User: How does this starting nanobody sit on its target, a DUF1311 domain-containing protein?

Target: MKLLITGMLFILLTNIAFGQENETEKHPIDIKVEECIANESNQTTIGMINCIQTAMEEWDAELNKYYKRLMNTLNTDEQEKLRDAQRQWLVFRDKEFEFIGMRYGKMEGTMFNIIEADSRSNIVRQRALELKSYYDILIFE

Starting design: QVQLVESGGALVQPGGSLRLSCAASGFTSRILVMRWYRQAPGKEREWVAGMNAFDGVASYEDSVKGRFTISRDDARNTVYLQMNSLKPEDTAVYYCNVDADGSYWGQGTQVTVSS

Co-folded model of the target and the binder:
Amino acid sequence: MKLLITGMLFILLTNIAFGQENETEKHPIDIKVEECIANESNQTTIGMINCIQTAMEEWDAELNKYYKRLMNTLNTDEQEKLRDAQRQWLVFRDKEFEFIGMRYGKMEGTMFNIIEADSRSNIVRQRALELKSYYDILIFE
Amino acid sequence: QVQLVESGGALVQPGGSLRLSCAASGFTSRILVMRWYRQAPGKEREWVAGMNAFDGVASYEDSVKGRFTISRDDARNTVYLQMNSLKPEDTAVYYCNVDADGSYWGQGTQVTVSS
């Protein structure tokens, strides 16, 4: 009994640890944007920004997918807390976009348009991955 | 080929309003960012406002926030700067700047706020 419980717990902990900390499996969206930017025809400011903007739109869709999955699984009290947190995150995102636009809008050089696009995309990506992590842990058992 | 033409600059009294226009033509690539700059006599050019072309999120220099609004009309390929509650320190030549396949500038339009 103790040996079987210890073995099952070790397997669960190992899987959780690898799933939470391990980035050896890149997200399909990350692979897609890397391949898009690596394409020779996209080696321009506009080409790179188009790749990044597409990735940001896909991260937004990914975010909404996991938000919906969480809301379909969480209990009522948890749903209310996540809904409130997500509303505040939308306010945060918009204010960060304003700050990023101000920070890089003052800079001359079209390279800062790439940096701005990447910074904006990363804000959405981070939230999408956070919601995915909440969901993956929730359904682990 | 690419042209940016500002208009709407004028002499106004303090507290007045103006709307600047920047007509864009000749672009063959996607516009990424639209901006307004200004330059007062003897000063360096300063950023006033900018807008991301993908979602229209705007940002403003602190001294104009709440008084100035950047906007656009995609059907007319025109960028606007609505300036309200004008102050003498807003006196400057105002420049439209657009980033696309390169960075493009208009000729400027003079705004004078006389107390």
């Amino acid at each position: 009994m103790k040996l079987l419980i210890t073995g099952m717990l070790f397997i669960l902990l190992t899987n959780i640890a690898f799933g939470q900390e391990n980035e050896t499996e890149k997200h399909p969206i990350d692979i897609k944007v890397e391949e898009c930017i690596a394409n020779e025809s996209n080696q321009t400011t506009i080409g790179m920004i188009n790749c990044i903007q597409t990735a940001m739109e896909e991260w937004d869709a990914e975010l909404n997918k996991y938000y919906k999955r969480l809301m379909n699984t969480l209990n009522t009290d948890e749903q209310e807390k996540l809904r409130d947190a997500q509303r505040q995150w939308l306010v945060f995102r918009d204010k960060e976009f304003e700050f990023i636009g101000m920070r890089y809008g003052k800079m001359e050089g079209t390279m800062f348009n790439i940096i701005e696009a990447d910074s904006r995309s990363n804000i959405v990506r981070q939230r999408a991955l956070e919601l995915k992590s909440y969901y993956d842990i929730l359904i682990f058992e | 080929q690419v042209q940016l033409v500002e208009s709407g600059g004028a002499l106004v009294q303090p507290g007045g309003s103006l709307r600047l226009s920047c007509a864009a033509s000749g672009f063959t690539s996607r516009i990424l960012v639209m901006r307004w700059y200004r330059q007062a006599p003897g000063k360096e050019r300063e950023w006033v406002a900018g807008m991301n072309a993908f979602d229209g999120v705007a940002s403003y220099e602190d001294s104009v926030k709440g008084r100035f609004t950047i906007s656009r009309d995609d059907a007319r390929n025109t960028v606007y700067l609505q300036m309200n509650s004008l102050k003498p320190e807003d006196t400057a030549v105002y420049y439209c700047n657009v980033d696309a396949d390169g960075s493009y500038w208009g000729q400027g339009t003079q705004v004078t706020v006389s107390s």

Advisor: All structures and outcomes here are computed predictions, not laboratory measurements. Residues are numbered sequentially along each chain, without an antibody scheme.

The nanobody lies across target helices and a loop. In CDR1, Leu32 rests on target Ile46 and Ile49, while Arg35 hydrogen-bonds to target Gly105 and Asn113. In CDR2, Phe54 meets target Ile49 and Gln53, and Asp55 forms a salt bridge with target Arg120. Asp99 of CDR3 also bonds to target Asn113, and framework Arg45 pairs with target Glu108.

User: With that as the working design, what does Asp101Leu do?

Advisor: Predicted affinity falls sharply. Asp101 in CDR3 only grazes target Ile46, yet with leucine the nanobody has no reliable placement. That faint contact does not explain the loss.

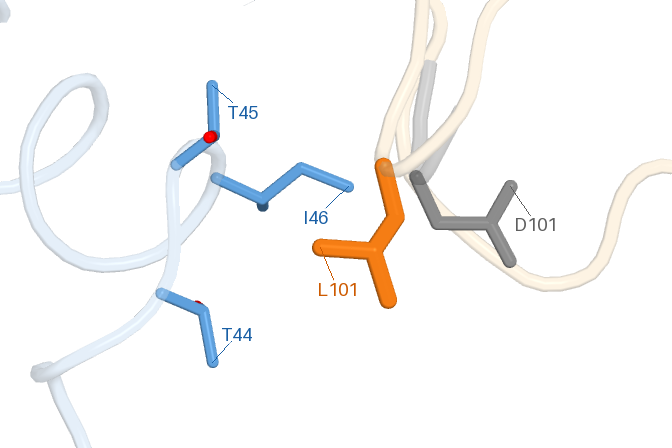
Asp101Leu overlaid on the earlier pose near target Thr44, Thr45 and Ile46, with the old side chain gray, the new one orange and target residues blue. Here and below, any dashes link polar atoms that lie close in one sampled model; the description keeps to bonds found in a majority of the models.

User: What about Arg35Asn/Phe54Thr?

Advisor: There is a large fall in predicted affinity, and the pose becomes uncertain. The shorter side chains probably cannot replace Arg35's hydrogen bonds to target Gly105 and Asn113, or Phe54's packing against target Ile49 and Gln53. Either mutation could be responsible.

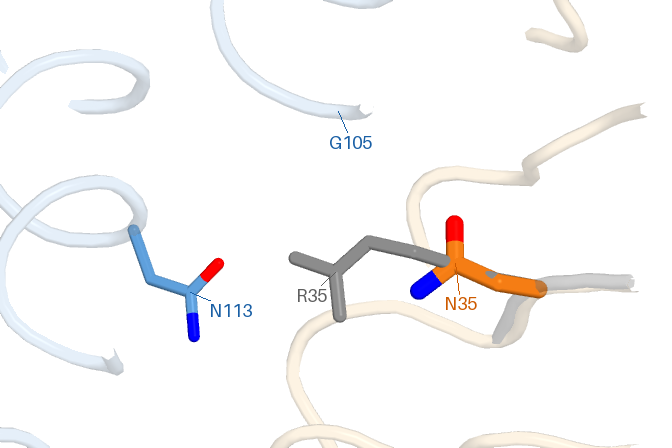
Arg35Asn overlaid on the earlier pose, with target Gly105 and Asn113.

User: And Ser29Ile/Phe54Gln?

Advisor: Predicted affinity falls steeply, with no dependable pose. Ser29 only brushes target Ile46, whereas Phe54 lies against target Ile49 and Gln53. Losing the ring may matter, but so may the added bulk at binder position 29.

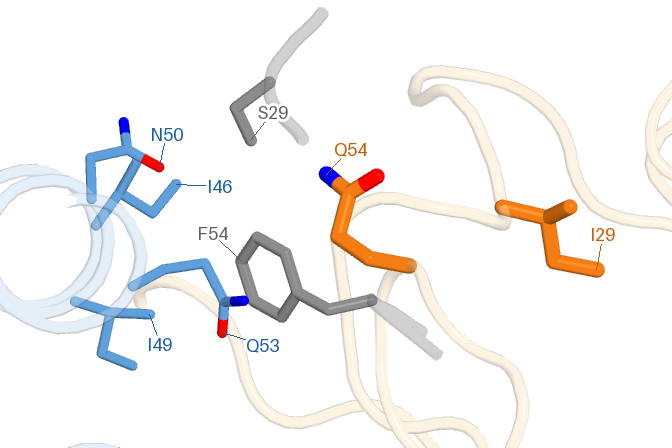
Ser29Ile/Phe54Gln overlaid on the earlier pose, with target Ile46, Ile49 and Gln53.

User: How does Leu32Trp/Val33Lys fare?

Advisor: Predicted affinity rises, and both mutations enter the working design. Where leucine touches target Ile46 and Ile49, the broader tryptophan spans target Ile49, Asn113, Glu116 and Ala117. Valine hardly reaches target Asn113, but lysine lies against target Gly105 and forms a salt bridge with Glu116. Wider packing and charge pairing plausibly outweigh the loss of binder Arg30's bond to target Asn50, though neither mutation is tested alone.

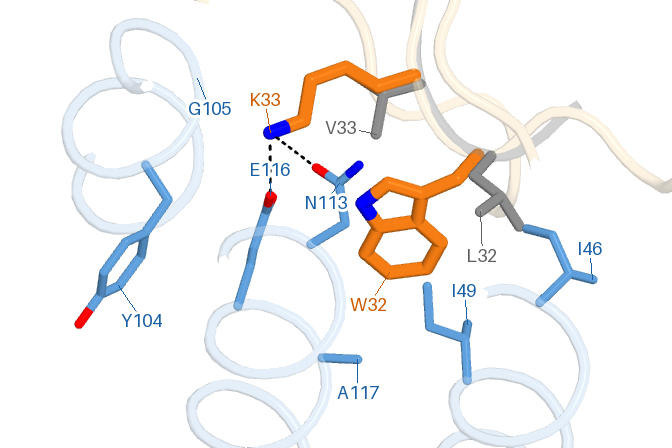
Leu32Trp/Val33Lys among target Ile49, Gly105, Asn113, Glu116 and Ala117.

User: What follows from Ser29Lys/Ser59Ala?

Advisor: Predicted affinity falls far below that of the new working design, and no clear pose emerges. Ser29 skims target Ile46, and Ser59 rests on target Met102. A charge beside a hydrophobic residue could be costly, as could the lost hydroxyl at binder position 59.

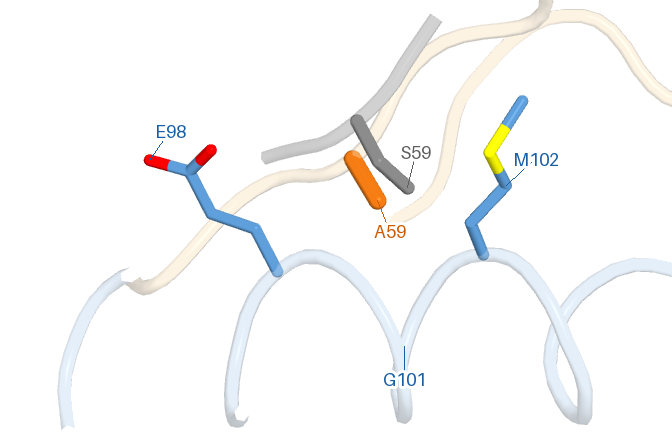
Ser59Ala beside target Glu98, Gly101 and Met102.

User: What about Val57Ile/Ser59Leu?

Advisor: This round brings a fall in predicted affinity. Leu59 keeps serine's contact with target Met102 and adds Gly101, but Ile57 loses most of valine's contact with target Glu98. Binder Trp32 also trades target Asn113, Glu116 and Ala117 for Ile46, which may cost more than new hydrogen bonds elsewhere repay.

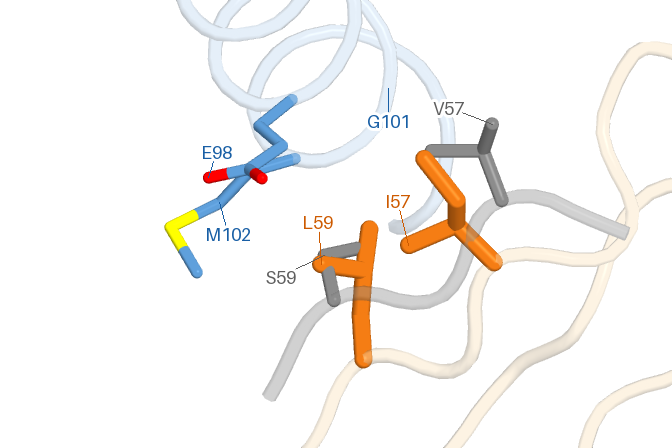
Val57Ile/Ser59Leu beside target Glu98, Gly101 and Met102.

User: What does Asp55Glu do?

Advisor: Predicted affinity falls heavily. Asp55 pairs with target Arg120, and although glutamate keeps the charge, the variant cannot be placed with confidence. The side chain is just one methylene longer, which suggests that this salt bridge depends on geometry.

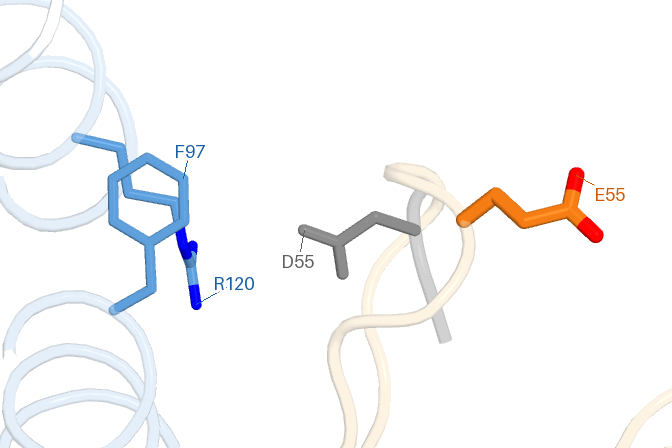
Asp55Glu near target Phe97 and Arg120.

User: And Ala58Lys/Gly102Asp?

Advisor: Predicted affinity rises, so the working design takes both. Lys58 has no stable target contact, where alanine grazes target Glu98, and Asp102 only brushes target Thr110, as glycine does. These contacts do not explain the gain, which may be indirect. Binder Arg30 gains packing against target Ile46 and a hydrogen bond to Gln53, and binder Tyr37 bonds to the backbone of target Lys106, although binder Trp32 and Arg35 lose some packing.

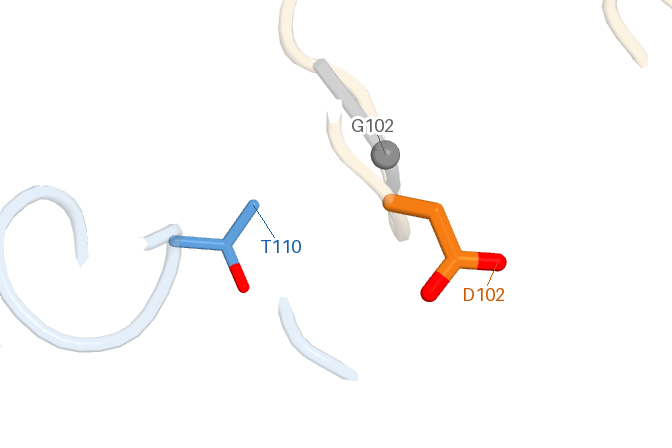
Gly102Asp beside target Thr110.

User: How does Asp101Gln fare on that background?

Advisor: The fall in predicted affinity is large. Asp101 now nestles against target Thr44 and Ile46, hydrogen-bonding to Thr44 and the Ile46 backbone, while its own backbone bonds to target Thr45. Glutamine retains only the packing against Ile46. A short carboxylate suits the exposed backbone NH groups at the start of a helix, and a longer, neutral amide probably fits them poorly.

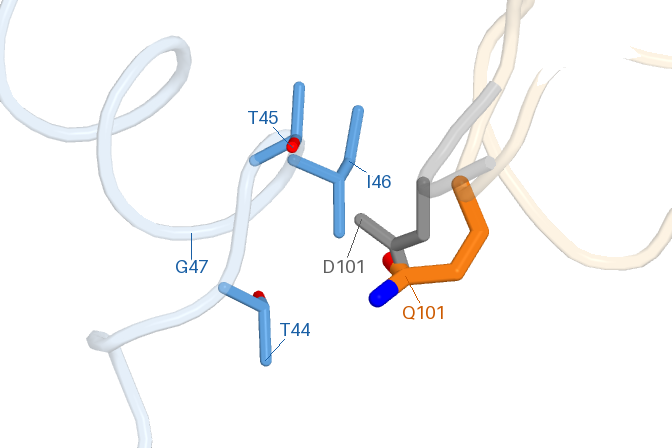
Asp101Gln beside target Thr44, Thr45, Ile46 and Gly47.

User: What about Asp55Glu/Asp101Leu?

Advisor: Predicted affinity again falls sharply, leaving no trustworthy pose. The pair alters the partner of target Arg120 and removes the carboxylate beside target Thr44 and Ile46. Each mutation is damaging alone in an earlier round, so both may contribute.

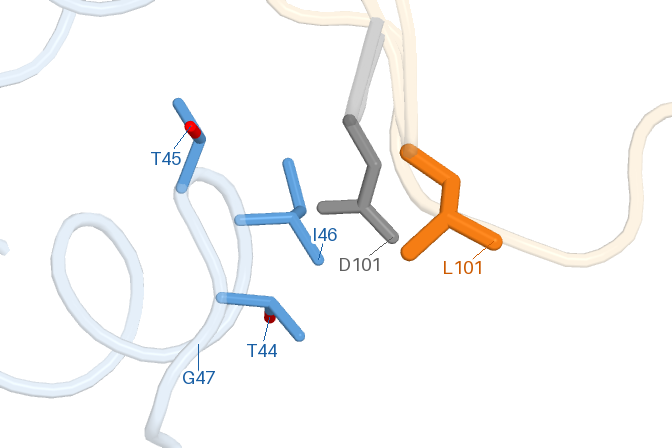
Asp101Leu beside target Thr44, Thr45, Ile46 and Gly47.

User: What comes of Phe54Asp/Asp99Ser?

Advisor: Predicted affinity falls. Phe54 by now leans on target Arg120, and aspartate replaces that packing with a salt bridge, adding a hydrogen bond to target Gln53. Ser99 keeps the bond to target Asn113 but loses Asp99's packing against target Thr110. The new polar contacts may not repay the lost packing and the cost of shedding water.

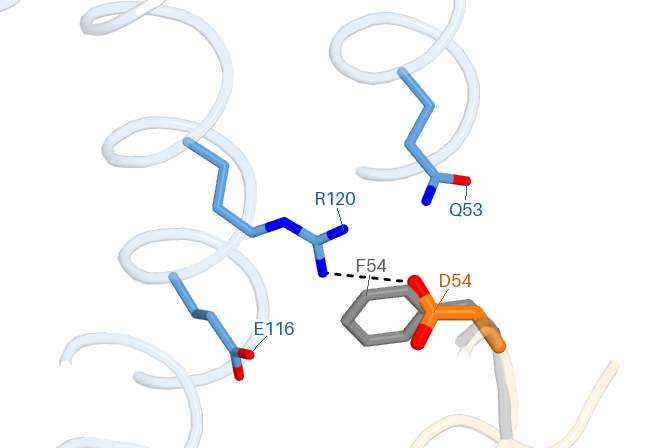
Phe54Asp among target Gln53, Glu116 and Arg120.

User: And Arg35Gly/Asp101Gly?

Advisor: With this pair, predicted affinity falls and the nanobody shifts. Arg35 bonds to the backbones of target Gly105 and Met107, whereas Gly35 makes no lasting contact. Gly101 merely skims target Thr45, Ile46 and Ile49, without aspartate's hydrogen bonds. Removing both side chains probably loosens two polar anchors.

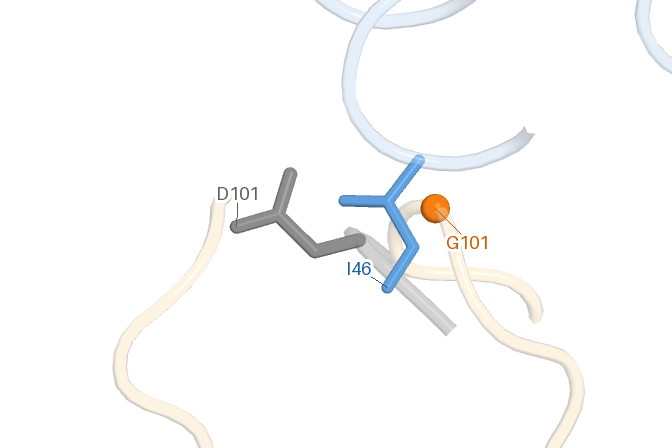
Asp101Gly near target Ile46, with the old binder overlaid on the new pose.

User: What does Ser103Val do?

Advisor: It causes a steep fall in predicted affinity, with no settled pose. Ser103 has only a glancing contact with target Thr110, so the interface offers no clear explanation. A branched side chain might alter the shape of CDR3.

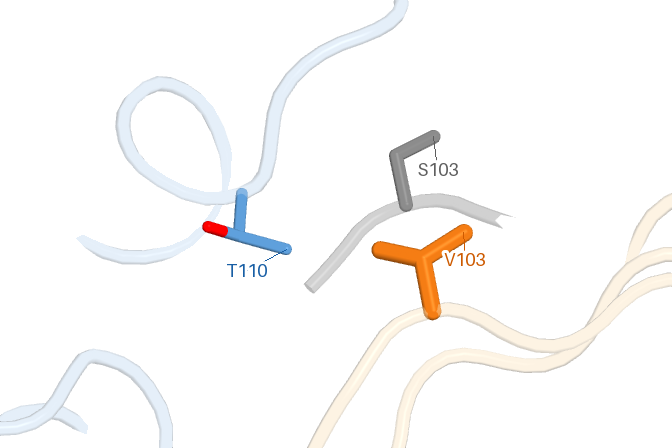
Ser103Val near target Thr110.

User: How about Arg30Met/Arg35Lys?

Advisor: Predicted affinity falls here. Met30 preserves the packing against target Ile46 but lacks arginine's hydrogen bonds to target Asn50 and Gln53. Lys35 stays positive yet scarcely reaches target Gly105 and Met107. Both changes suggest that arginine's reach and multiple hydrogen-bond donors matter, though their effects cannot be separated.

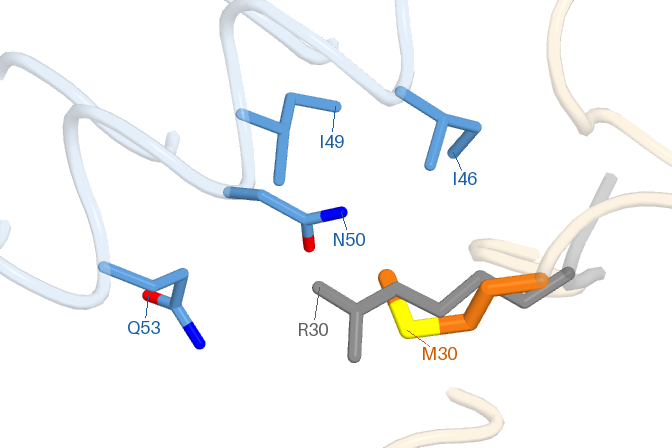
Arg30Met among target Ile46, Ile49, Asn50 and Gln53.

User: What happens with Arg30Lys/Asp99Leu?

Advisor: Predicted affinity falls a long way, and the pose moves. Lys30 pairs with target Glu57 in place of arginine's contacts with target Ile46, Asn50 and Gln53. Leu99 touches target Ile46 and Asn113 but loses aspartate's hydrogen bond to the latter. The new contacts seem a poor substitute for the old polar network.

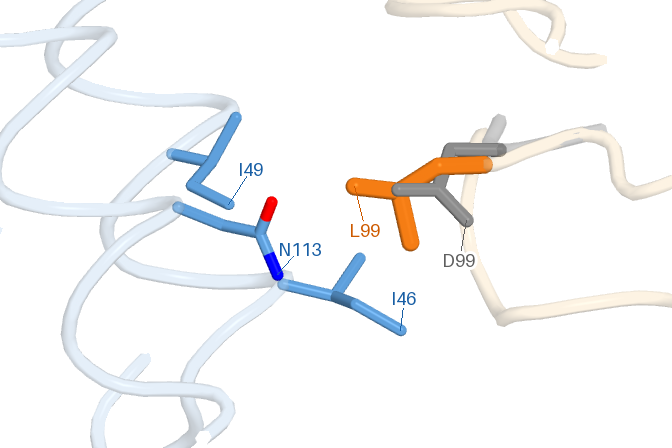
Asp99Leu near target Ile46, Ile49 and Asn113, with the old binder overlaid on the new pose.

User: And Arg35Ile/Ala100Arg?

Advisor: A large fall in predicted affinity accompanies a changed pose. Ala100 lightly touches target Thr45, Ile46 and Thr110, while Arg100 bonds to target Asn113 and the Tyr104 backbone. Ile35, however, loses the backbone bonds to target Gly105 and Met107. That loss, the added bulk in CDR3, or both may displace the nanobody.

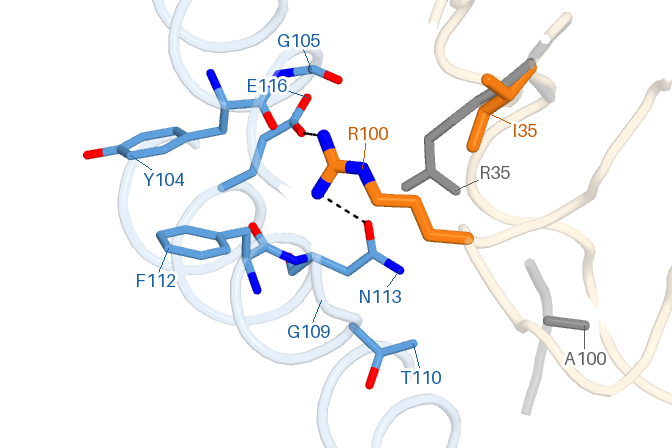
Arg35Ile/Ala100Arg near target Tyr104, Gly105, Thr110 and Asn113, with the old binder overlaid on the new pose.

User: What does Phe54Tyr do?

Advisor: Predicted affinity rises, and the mutation joins the working design. Tyrosine keeps the ring against target Arg120 and adds packing and a hydrogen bond with target Glu116. Binder Trp32 also bonds to that glutamate and regains target Ala117. The added hydroxyl appears to be worth more than the contacts lost elsewhere, including binder Tyr37's bond to target Lys106.

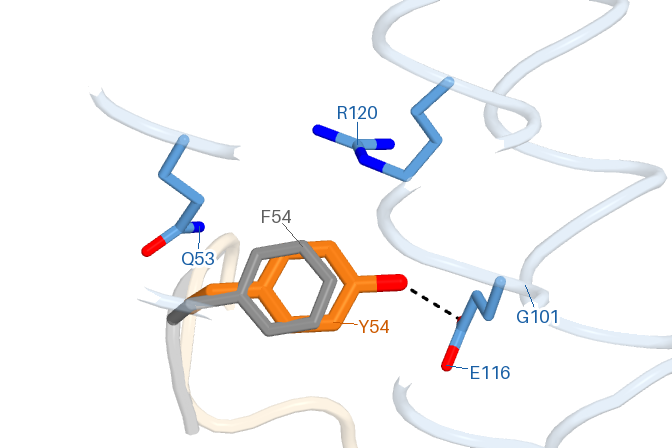
Phe54Tyr among target Gln53, Glu116 and Arg120.

User: Which design is best overall?

Advisor: The one carrying Leu32Trp/Val33Lys/Phe54Tyr/Ala58Lys/Gly102Asp. Its predicted affinity is far above the starting design's, and its interface is modelled with confidence.

Final design: QVQLVESGGALVQPGGSLRLSCAASGFTSRIWKMRWYRQAPGKEREWVAGMNAYDGVKSYEDSVKGRFTISRDDARNTVYLQMNSLKPEDTAVYYCNVDADDSYWGQGTQVTVSS

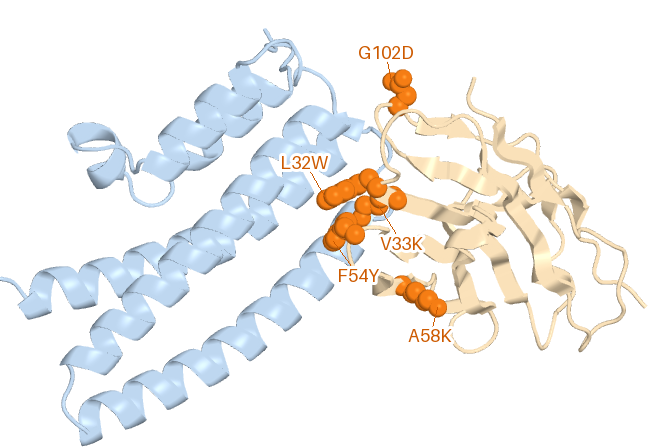
The final complex, with the target pale blue, the binder pale orange and side chains that differ from the start as orange spheres.

User: What does this target want from a binder?

Advisor: The predictions favor aromatic and positive side chains around target Glu116. Binder Trp32 spans target Ile49, Gln53, Asn113 and Ala117, binder Tyr54 lies against target Arg120, and both hydrogen-bond to that glutamate while binder Lys33 pairs with its charge.

Around this core, they favor short acids on the binder: Asp55 for target Arg120, Asp99 for target Asn113, and Asp101 for target Thr44 through Ile46. They also favor long hydrogen-bond donors, with Arg30 reaching target Asn50 and Gln53, and Arg35 reaching the backbone of target Gly105 and Met107. Framework Tyr37 and Arg45 meet target Glu108, and framework Trp47 covers target Lys106. Binder Lys58 and Asp102 are favored as a pair, without a clear direct role.

The predictions argue against lengthening binder Asp55, replacing Asp101 or putting valine at position 103. On evidence from paired mutations only, they also disfavor removing the ring at binder position 54 or replacing Ser29, Arg30, Arg35, Ser59 or Asp99. Keeping a charge or adding a salt bridge is not enough by itself, because reach and shape appear to matter too.